Designing a minibinder for a Paraglaciecola BLUF domain protein

The starting design is a 65-residue minibinder that lays two helices against its target, a BLUF domain-containing protein from Paraglaciecola. The structures and effects described here come from a structural model, so they are likely but unverified predictions.

Target sequence: MSKLQALVYVSSAIKMLTPEQVEYLLTRARERNKQYGVTGVLLYIGGNFMQYIEGPSSELVLIYDIIKSDPGHTGLIELMHCDIEQREFCDWAMAYCTKERNVSVHQYNDRSILEDKLGFSASDETPSRTLLLNFWLRNSA

Starting binder sequence: SNKEYEEILEKIKKHLKELKEEMAEIEKEGDFDAEEIEEIKHLQRRIDFLEELAELIEEIIEENQ

The predicted pose of the binder on its target:
């Protein structure tokens, strides 16, 4: 019923997160996203977030309102909010990609999902996909 | 199109200006206890992040010309 949309934003964690704090954030985000049919990826680099989320427009707005009111981050800048034809991350309630070396036993780095997309380009790139993939590539180590 | 990237770049530059003004205001107070030092570090990380993002977007715009 609702159009499929994608949204990209950046923000900053209030303080550098411990691995346990990241795990808690991911658990809550994944539960919420699954409930609303939202999929996406979260990048965490140097205390800063870039998040790409996709889903039906009405549910995406609800999730984004929750994100905007989350006291765990500040300085939110919405970069893009656009219609899309198909999901990029349909199997992922929230993939997690980080350049941080220190990980807990419960913190998984899903970076392969982005790296696979770099090897197999879609026929037509959307601005949101271009920004996400190129920002990740620029920050690769 | 570059129009979307240029709009994003303008948003980022506006936020960078605000963050740099906030940093300068703290530095003008000249009172740096441990809490204020952490606040300065936090602001610097945000500035560095947004500068990196702005540089990326500028490169995308140039490649598309």
């Amino acid at each position: 019923m609702s159009k499929l949309q994608a949204l990209v934003y950046v923000s900053s964690a209030i303080k550098m997160l411990t691995p346990e704090q990241v795990e808690y954030l991911l658990t809550r985000a994944r539960e919420r996203n699954k409930q609303y049919g939202v999929t996406g990826v979260l990048l965490y680099i140097g205390g800063n977030f870039m998040q790409y989320i996709e889903g039906p427009s009405s549910e995406l707005v609800l999730i984004y309102d929750i994100i905007k009111s989350d006291p765990g981050h500040t300085g939110l800048i919405e970069l893009m909010h656009c219609d899309i034809e198909q999901r990029e991350f349909c199997d992922w309630a929230m993939a997690y990609c980080t350049k941080e070396r220190n990980v807990s036993v419960h913190q998984y780095n899903d970076r392969s999902i982005l790296e696979d997309k770099l090897g197999f380009s879609a026929s037509d790139e959307t601005p949101s996909r271009t920004l996400l993939l190129n920002f990740w590539l620029r920050n690769s180590a | 199109s570059n129009k979307e990237y240029e709009e994003i770049l303008e948003k980022i530059k506006k936020h960078l200006k605000e963050l740099k003004e906030e940093m300068a205001e703290i530095e003008k107070e000249g009172d740096f206890d441990a809490e204020e030092i952490e606040e300065i570090k936090h602001l610097q990380r945000r500035i560095d992040f947004l500068e990196e993002l702005a540089e990326l977007i500028e490169e995308i715009i140039e490649e598309n010309q």

On the binder's first helix, Y5 rests on target M80 and P127, I8 on target L79 and M80, and H15 on target I77, while K11 hydrogen-bonds to the backbone of target E78. The second helix runs from target I14 and M16, across the strands, to the helical stretch holding target L131 and F135. There the binder's E52, E55 and E59 form salt bridges with target R138.

Each variant is built on the best design so far, called the reference, and compared with it. Replacements are always in the binder, and target residues are marked as such.

1. Are R45V and L53R predicted to weaken binding? Yes, severely. In the reference, R45 lies against target M16, and L53 against target M50 and F135. The variant has no reliable placement, so its contacts cannot be read. A charged arginine plausibly suits the greasy site around position 53 poorly, though R45V may share the blame.

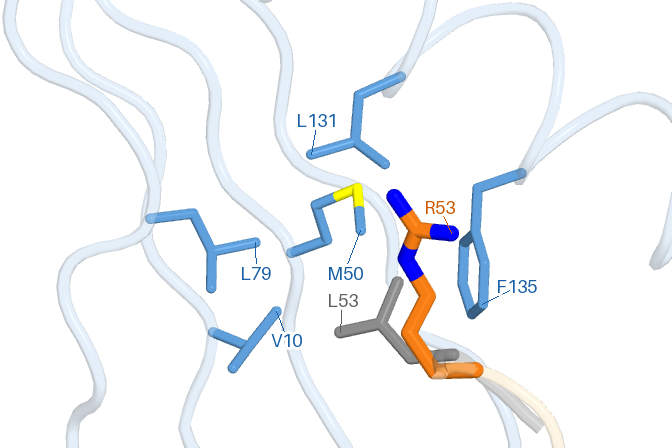
L53R is laid onto the earlier pose near target M50, L79 and F135, with the old side chain gray, the new one orange and target residues blue. The close-ups each come from a single predicted structure, whose polar contacts are dashed; the description keeps to bonds found in a majority of the models.

2. Is the combination of R45N, R46K and E52D neutral for binding? No, it is predicted to be detrimental. K46 keeps the contact with target S12, but N45 leaves target M16 and only grazes target G46 and N48. D52 gives up the salt bridge to target R138. Reduced reach at 45 and 52 may contribute, and the binder keeps its original residues.

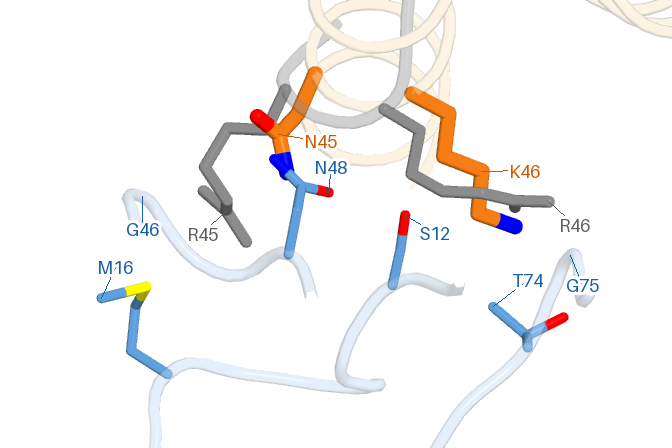
R46K and R45N are shown with target S12, M16, G46 and N48.

3. Compare the F49Y, L53Q variant with the reference: which should bind more tightly? Neither; they look equivalent, so the reference stays. Y49 still covers target V10 and F135. Q53 trades packing on target M50 and F135 for a hydrogen bond to target N134, and the binder shifts. An uncharged polar residue can apparently fit here when it finds a partner.

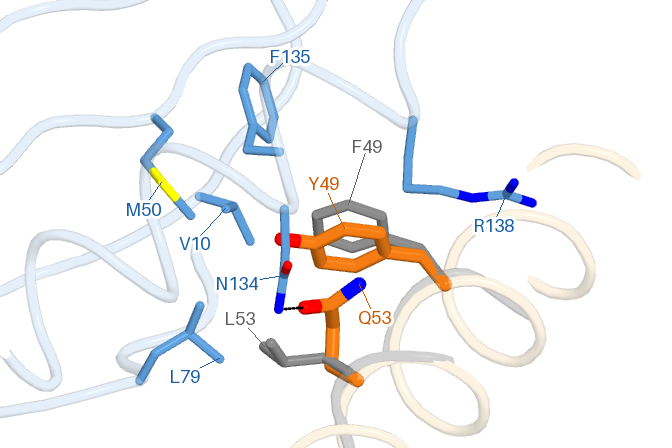
F49Y and L53Q are shown near target V10, N134 and F135, with the old binder laid onto the new pose.

4. What are E52S and E55D likely to do to binding? Likely diminish it. Both glutamates pair with target R138, whereas S52 and D55 scarcely reach it. Serine has no charge and aspartate is a carbon shorter than glutamate, so the lost salt bridges are a reasonable explanation. Neither replacement is kept.

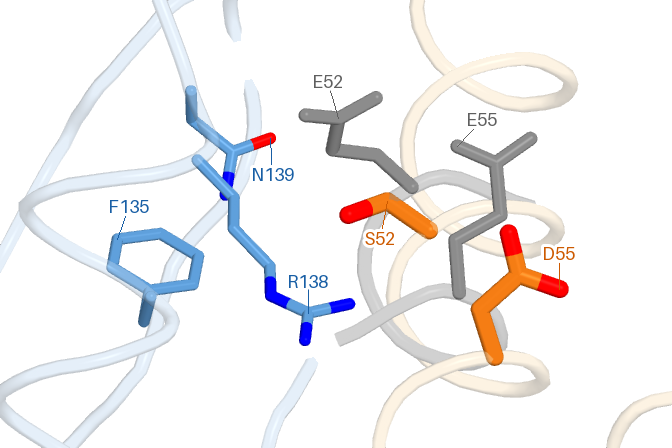
E52S and E55D are shown with target F135, R138 and N139.

5. Do E52D and I57V weaken binding? No, predicted binding looks unaffected, and the reference stands. D52 holds the salt bridge to target R138 this time, suggesting that the shorter acid can serve in some settings. V57 only brushes target L131, where isoleucine packs, at no evident net cost.

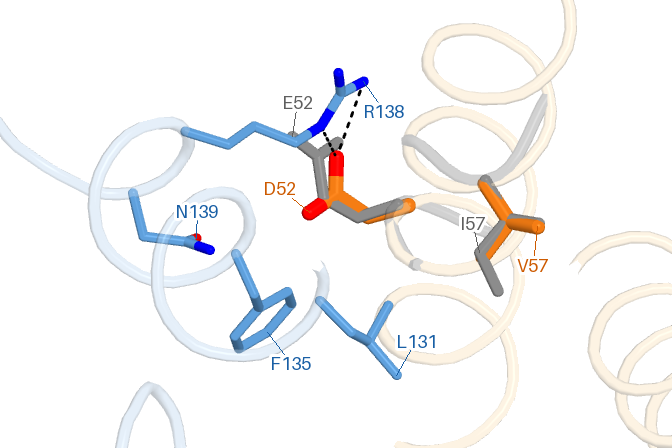
E52D and I57V are shown with target L131, F135 and R138.

6. Taken together, are E52S, L56R and E59T a neutral change? No, they are predicted to be highly detrimental. S52 and T59 lose their salt bridges to target R138. R56 keeps the leucine's contact with target N134 but exchanges target F135 for R138. Removing two acids while placing a positive charge beside that arginine probably makes a poor electrostatic match, and the variant is dropped.

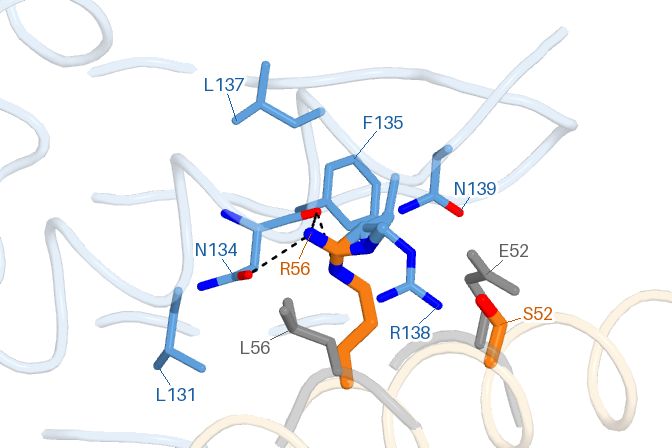
L56R and E52S are shown with target N134, F135 and R138.

7. Which is expected to bind more tightly, the Y5K, R45T, E55N variant or the reference? The reference, by a wide margin. K5 has no lasting contact where tyrosine covers target M80 and P127. T45 leaves target M16, and uncharged N55 cannot keep the salt bridge to target R138. Separate parts of the interface suffer at once, so no single cause stands out.

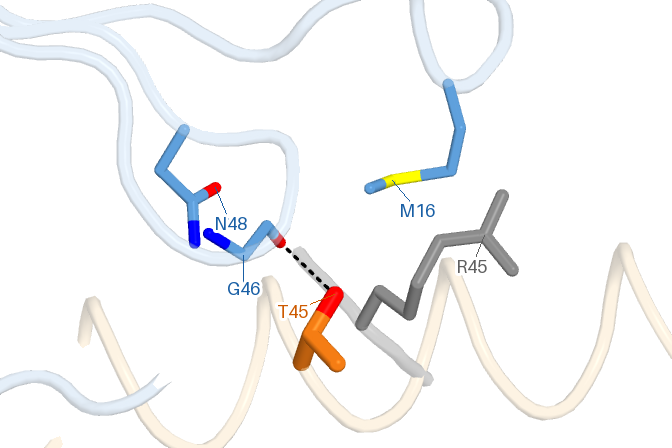
R45T is shown with target M16, G46 and N48.

8. What are H15K, H42N and L50K likely to do to binding? Likely nothing, and they are not adopted. N42 largely lets go of target I14, but K15 and K50 both preserve packing on target I77. In a shifted pose, K50 also hydrogen-bonds to the backbone of target G75. Lysine's hydrocarbon stem can evidently supply packing while its tip seeks a polar partner.

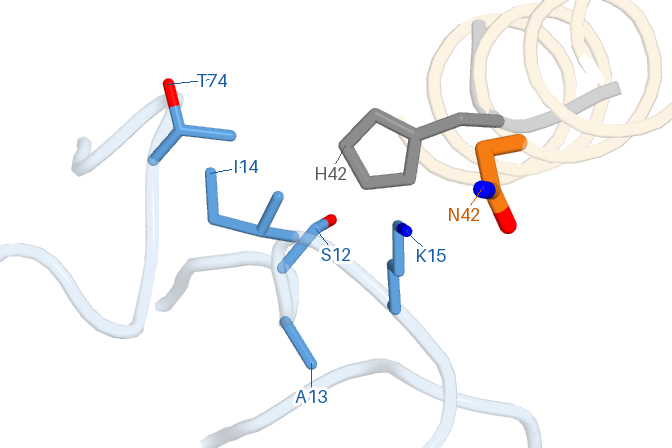
H42N is shown with target S12, I14 and K15.

9. Does the model expect Y5D, R46E and L53M to weaken binding? Yes, it does, so the reference stays. D5 loses target M80 and P127, M53 moves from target M50 and F135 to L79, and E46 remains against target S12. The binder shifts, and its first helix loses further contacts. Removing the tyrosine ring may loosen that helix, though its effect is not isolated.

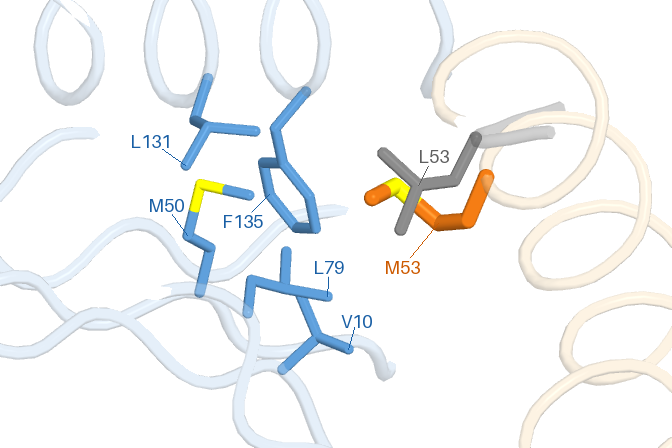
L53M is shown with target M50, L79 and F135.

10. Are Y5N, I57V and E59A neutral as far as binding goes? No, the prediction is detrimental, and they are set aside. None of the new residues holds a stable contact, so the old links to target M80, P127, L131 and R138 go, and the pose moves. Since I57V is tolerated in variant 5, suspicion falls mainly on losing the ring at 5 or the acid at 59.

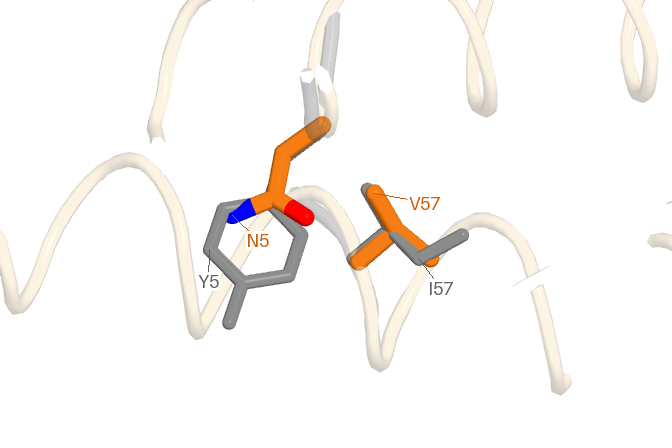
Y5N and I57V are shown with the old binder laid onto the new pose and no target residue near enough to draw.

11. Compare the I8L, I57E variant with the reference: which is the tighter predicted binder? The reference, by far. L8 retains target L79 but loses target M80, and binder Y5 and K11 lose their contacts too. E57 leaves target L131. A carboxylate is a poor partner for leucine, although the altered branching at position 8 could also matter.

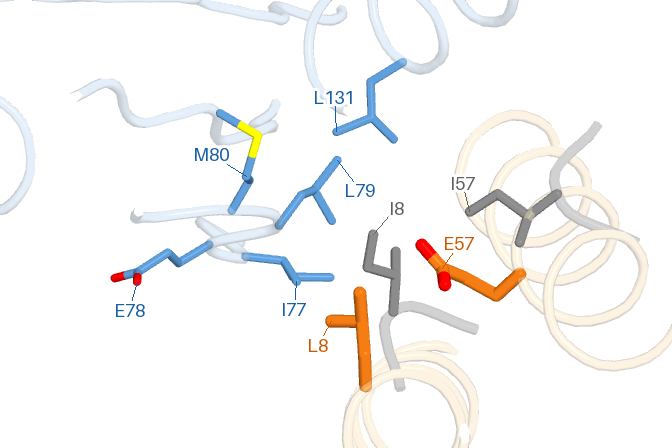
I8L and I57E are shown with target L79, M80 and L131.

12. What is the likely effect of H42Q, R45W and I57V on binding? Likely none, which leaves the reference in place. Q42 and V57 keep only a faint hold on target I14 and L131, respectively. W45 settles on target G47 instead of M16. Glycine leaves the backbone exposed to a flat ring, which may compensate for the contacts given up.

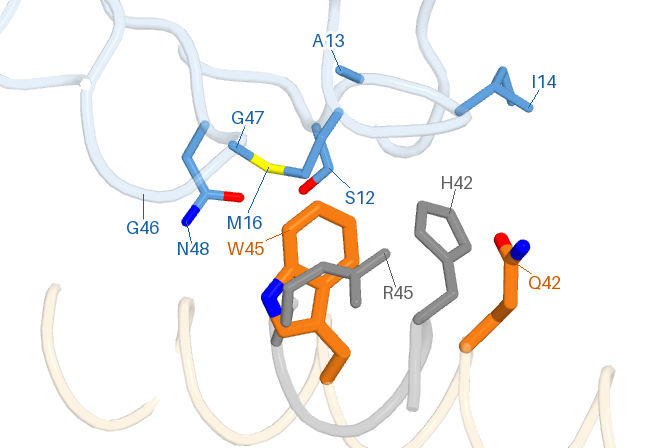
R45W and H42Q are shown with target I14, M16 and G47.

13. Are E38I, R46Y and D48P predicted to weaken binding? No, they strengthen it in the model, and this variant becomes the reference. I38 packs against target K15, where glutamate has no lasting contact. R46 rests only on target S12, but Y46 spreads across target S11, S12, N48 and G75, hydrogen-bonding to the last one's backbone. Binder H42, R45 and E52 gain hydrogen bonds as well. The broader interface plausibly helps, but no replacement can take sole credit. Position 48 stays clear of the target, so contacts do not explain any effect of the proline.

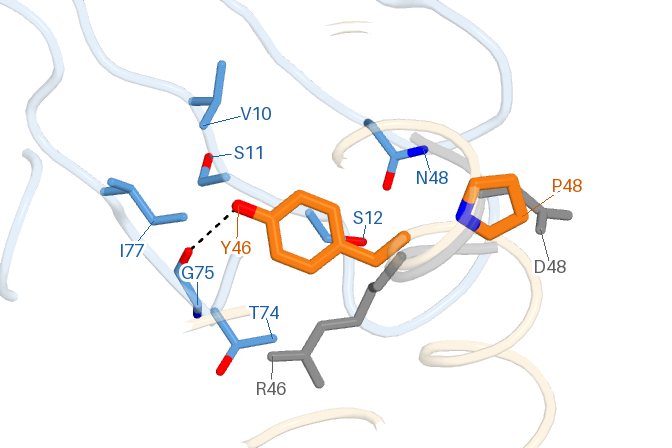
R46Y and D48P are shown with target S11, S12, N48 and G75.

14. Is the pair I12Y and H15Q a neutral change? No, it is predicted to harm binding and is not kept. Y12 adds target I77 to the isoleucine's contact with target L79, while Q15 keeps target I77 but loses target G75. This small exchange does not clearly explain the decline.

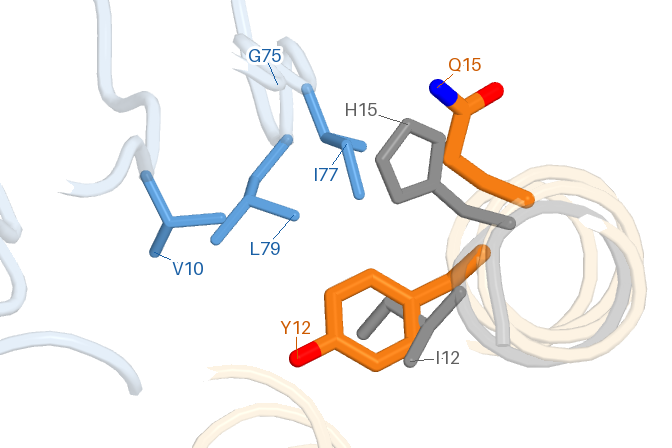
I12Y and H15Q are shown with target G75, I77 and L79.

15. Which should bind more tightly, the K11V, E52W, I57R variant or the reference? The reference, by a large predicted margin. V11 cannot make lysine's hydrogen bond to the backbone of target E78. W52 lies against target N134, F135 and R138 but forfeits the salt bridge and backbone hydrogen bond to the arginine. R57 only skims target L79 and L131. The added aromatic packing seems unable to offset lost polar bonds and a charge beside leucines.

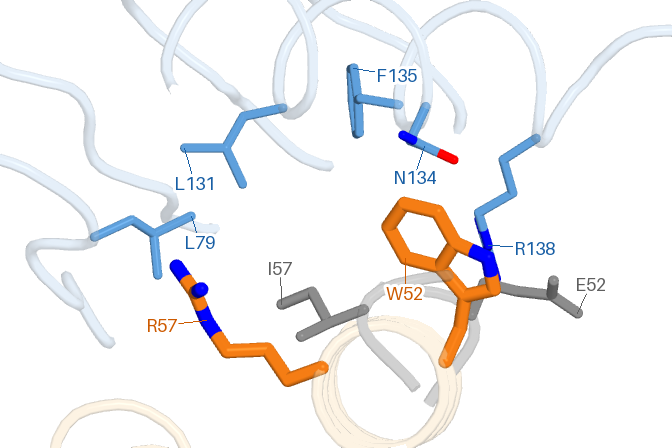
E52W and I57R are shown with target L131, F135 and R138.

16. What are I8V and H42R likely to do to binding? Likely enhance it, and both pass into a new reference. The smaller V8, branched like isoleucine, keeps target L79 and M80. R42 stays on target T74 and packs against target S12, to which histidine hydrogen-bonds. Binder R45 gains a hydrogen bond to the backbone of target A13. A better fit along this loop is possible, but the two replacements cannot be separated.

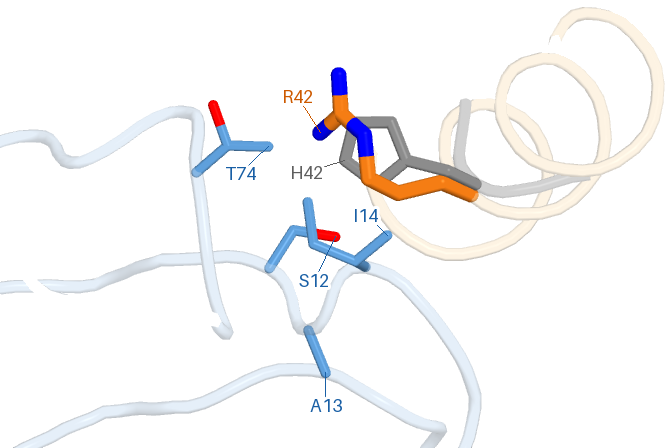
H42R is shown with target S12, A13 and T74.

17. Do E52D and L56E weaken binding? No, the model leaves it essentially unchanged, and the reference holds. D52 preserves both the salt bridge and the backbone hydrogen bond to target R138. E56 keeps leucine's packing on target N134 and F135 and adds a salt bridge to target R138. An acid seems to suit this site, though the pair brings no net gain.

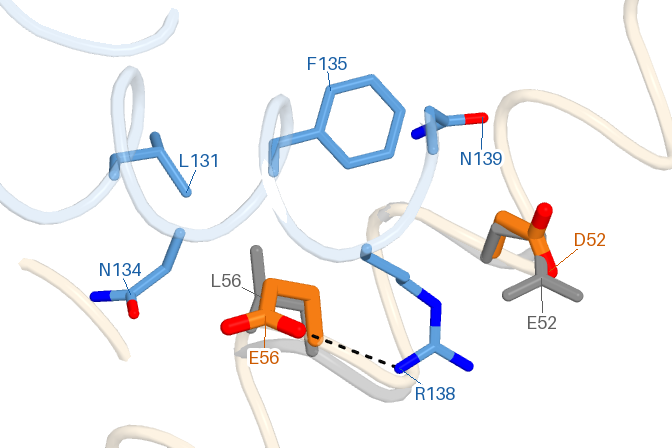
L56E and E52D are shown with target N134, F135 and R138.

18. Are V8M and Y46N neutral for binding? Yes, they are predicted to be neutral and are not carried forward. M8 keeps target L79 and M80 and extends to target L131. N46 covers less than tyrosine but stays on target S12 and hydrogen-bonds to target N48, while binder R42 gains contacts along target S12, A13 and I14. These gains may offset the missing ring.

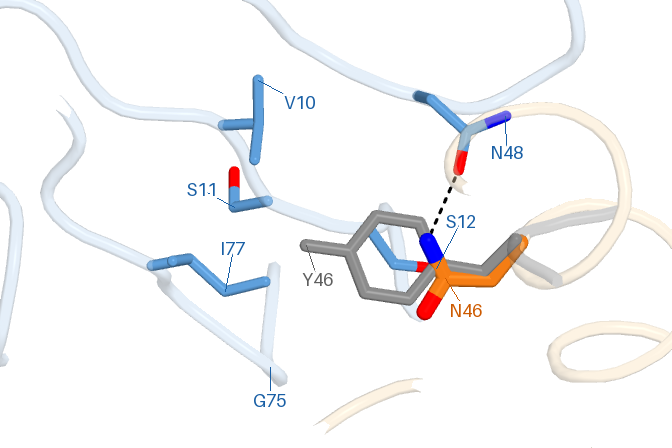
Y46N is shown with target S11, S12, N48 and G75.

The best design overall is variant 16, carrying I8V, E38I, H42R, R46Y and D48P. It is predicted to bind far better than the starting design, with a confidently modelled interface.

Final binder sequence: SNKEYEEVLEKIKKHLKELKEEMAEIEKEGDFDAEEIIEIKRLQRYIPFLEELAELIEEIIEENQ

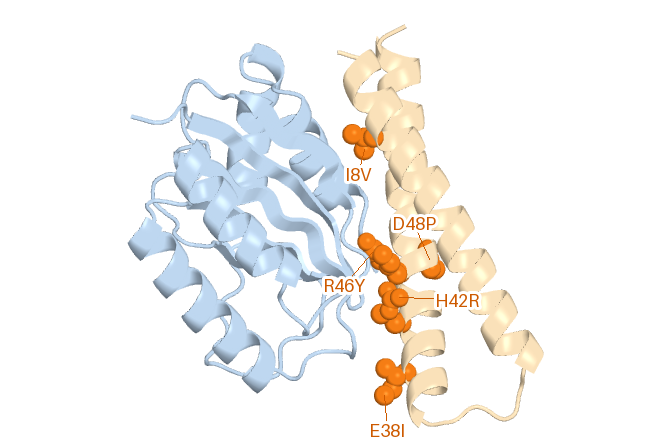
The final complex has the target in pale blue, the binder in pale orange and the side chains that differ from the start as orange spheres.

For this target, the predictions favor a largely nonpolar center with polar partners at its edges. Binder F49, L53 and I57 cover the patch formed by target V10, M50, L131 and F135. On the first helix, the model favors Y5 over target M80 and P127, an aliphatic residue at 8 against target L79 and M80, and K11 reaching the backbone of target E78. Binder I12, H15 and L50 complete the packing on target L79 and I77.

Along the target's S12 to M16 stretch, the favored combination is I38, R42, R45 and Y46, which mixes packing with backbone hydrogen bonds, although W45 and N46 are each tolerated alongside other replacements. Target R138 is best met by acids at binder 52, 55 and 59, with leucine or glutamate at 56.

The predictions argue against charged or small polar residues at binder 5, short side chains at 45, arginine at 53 or 56, a charge at 57, and removing the acids around target R138. Each of these appears only alongside other replacements, so its individual cost remains an inference.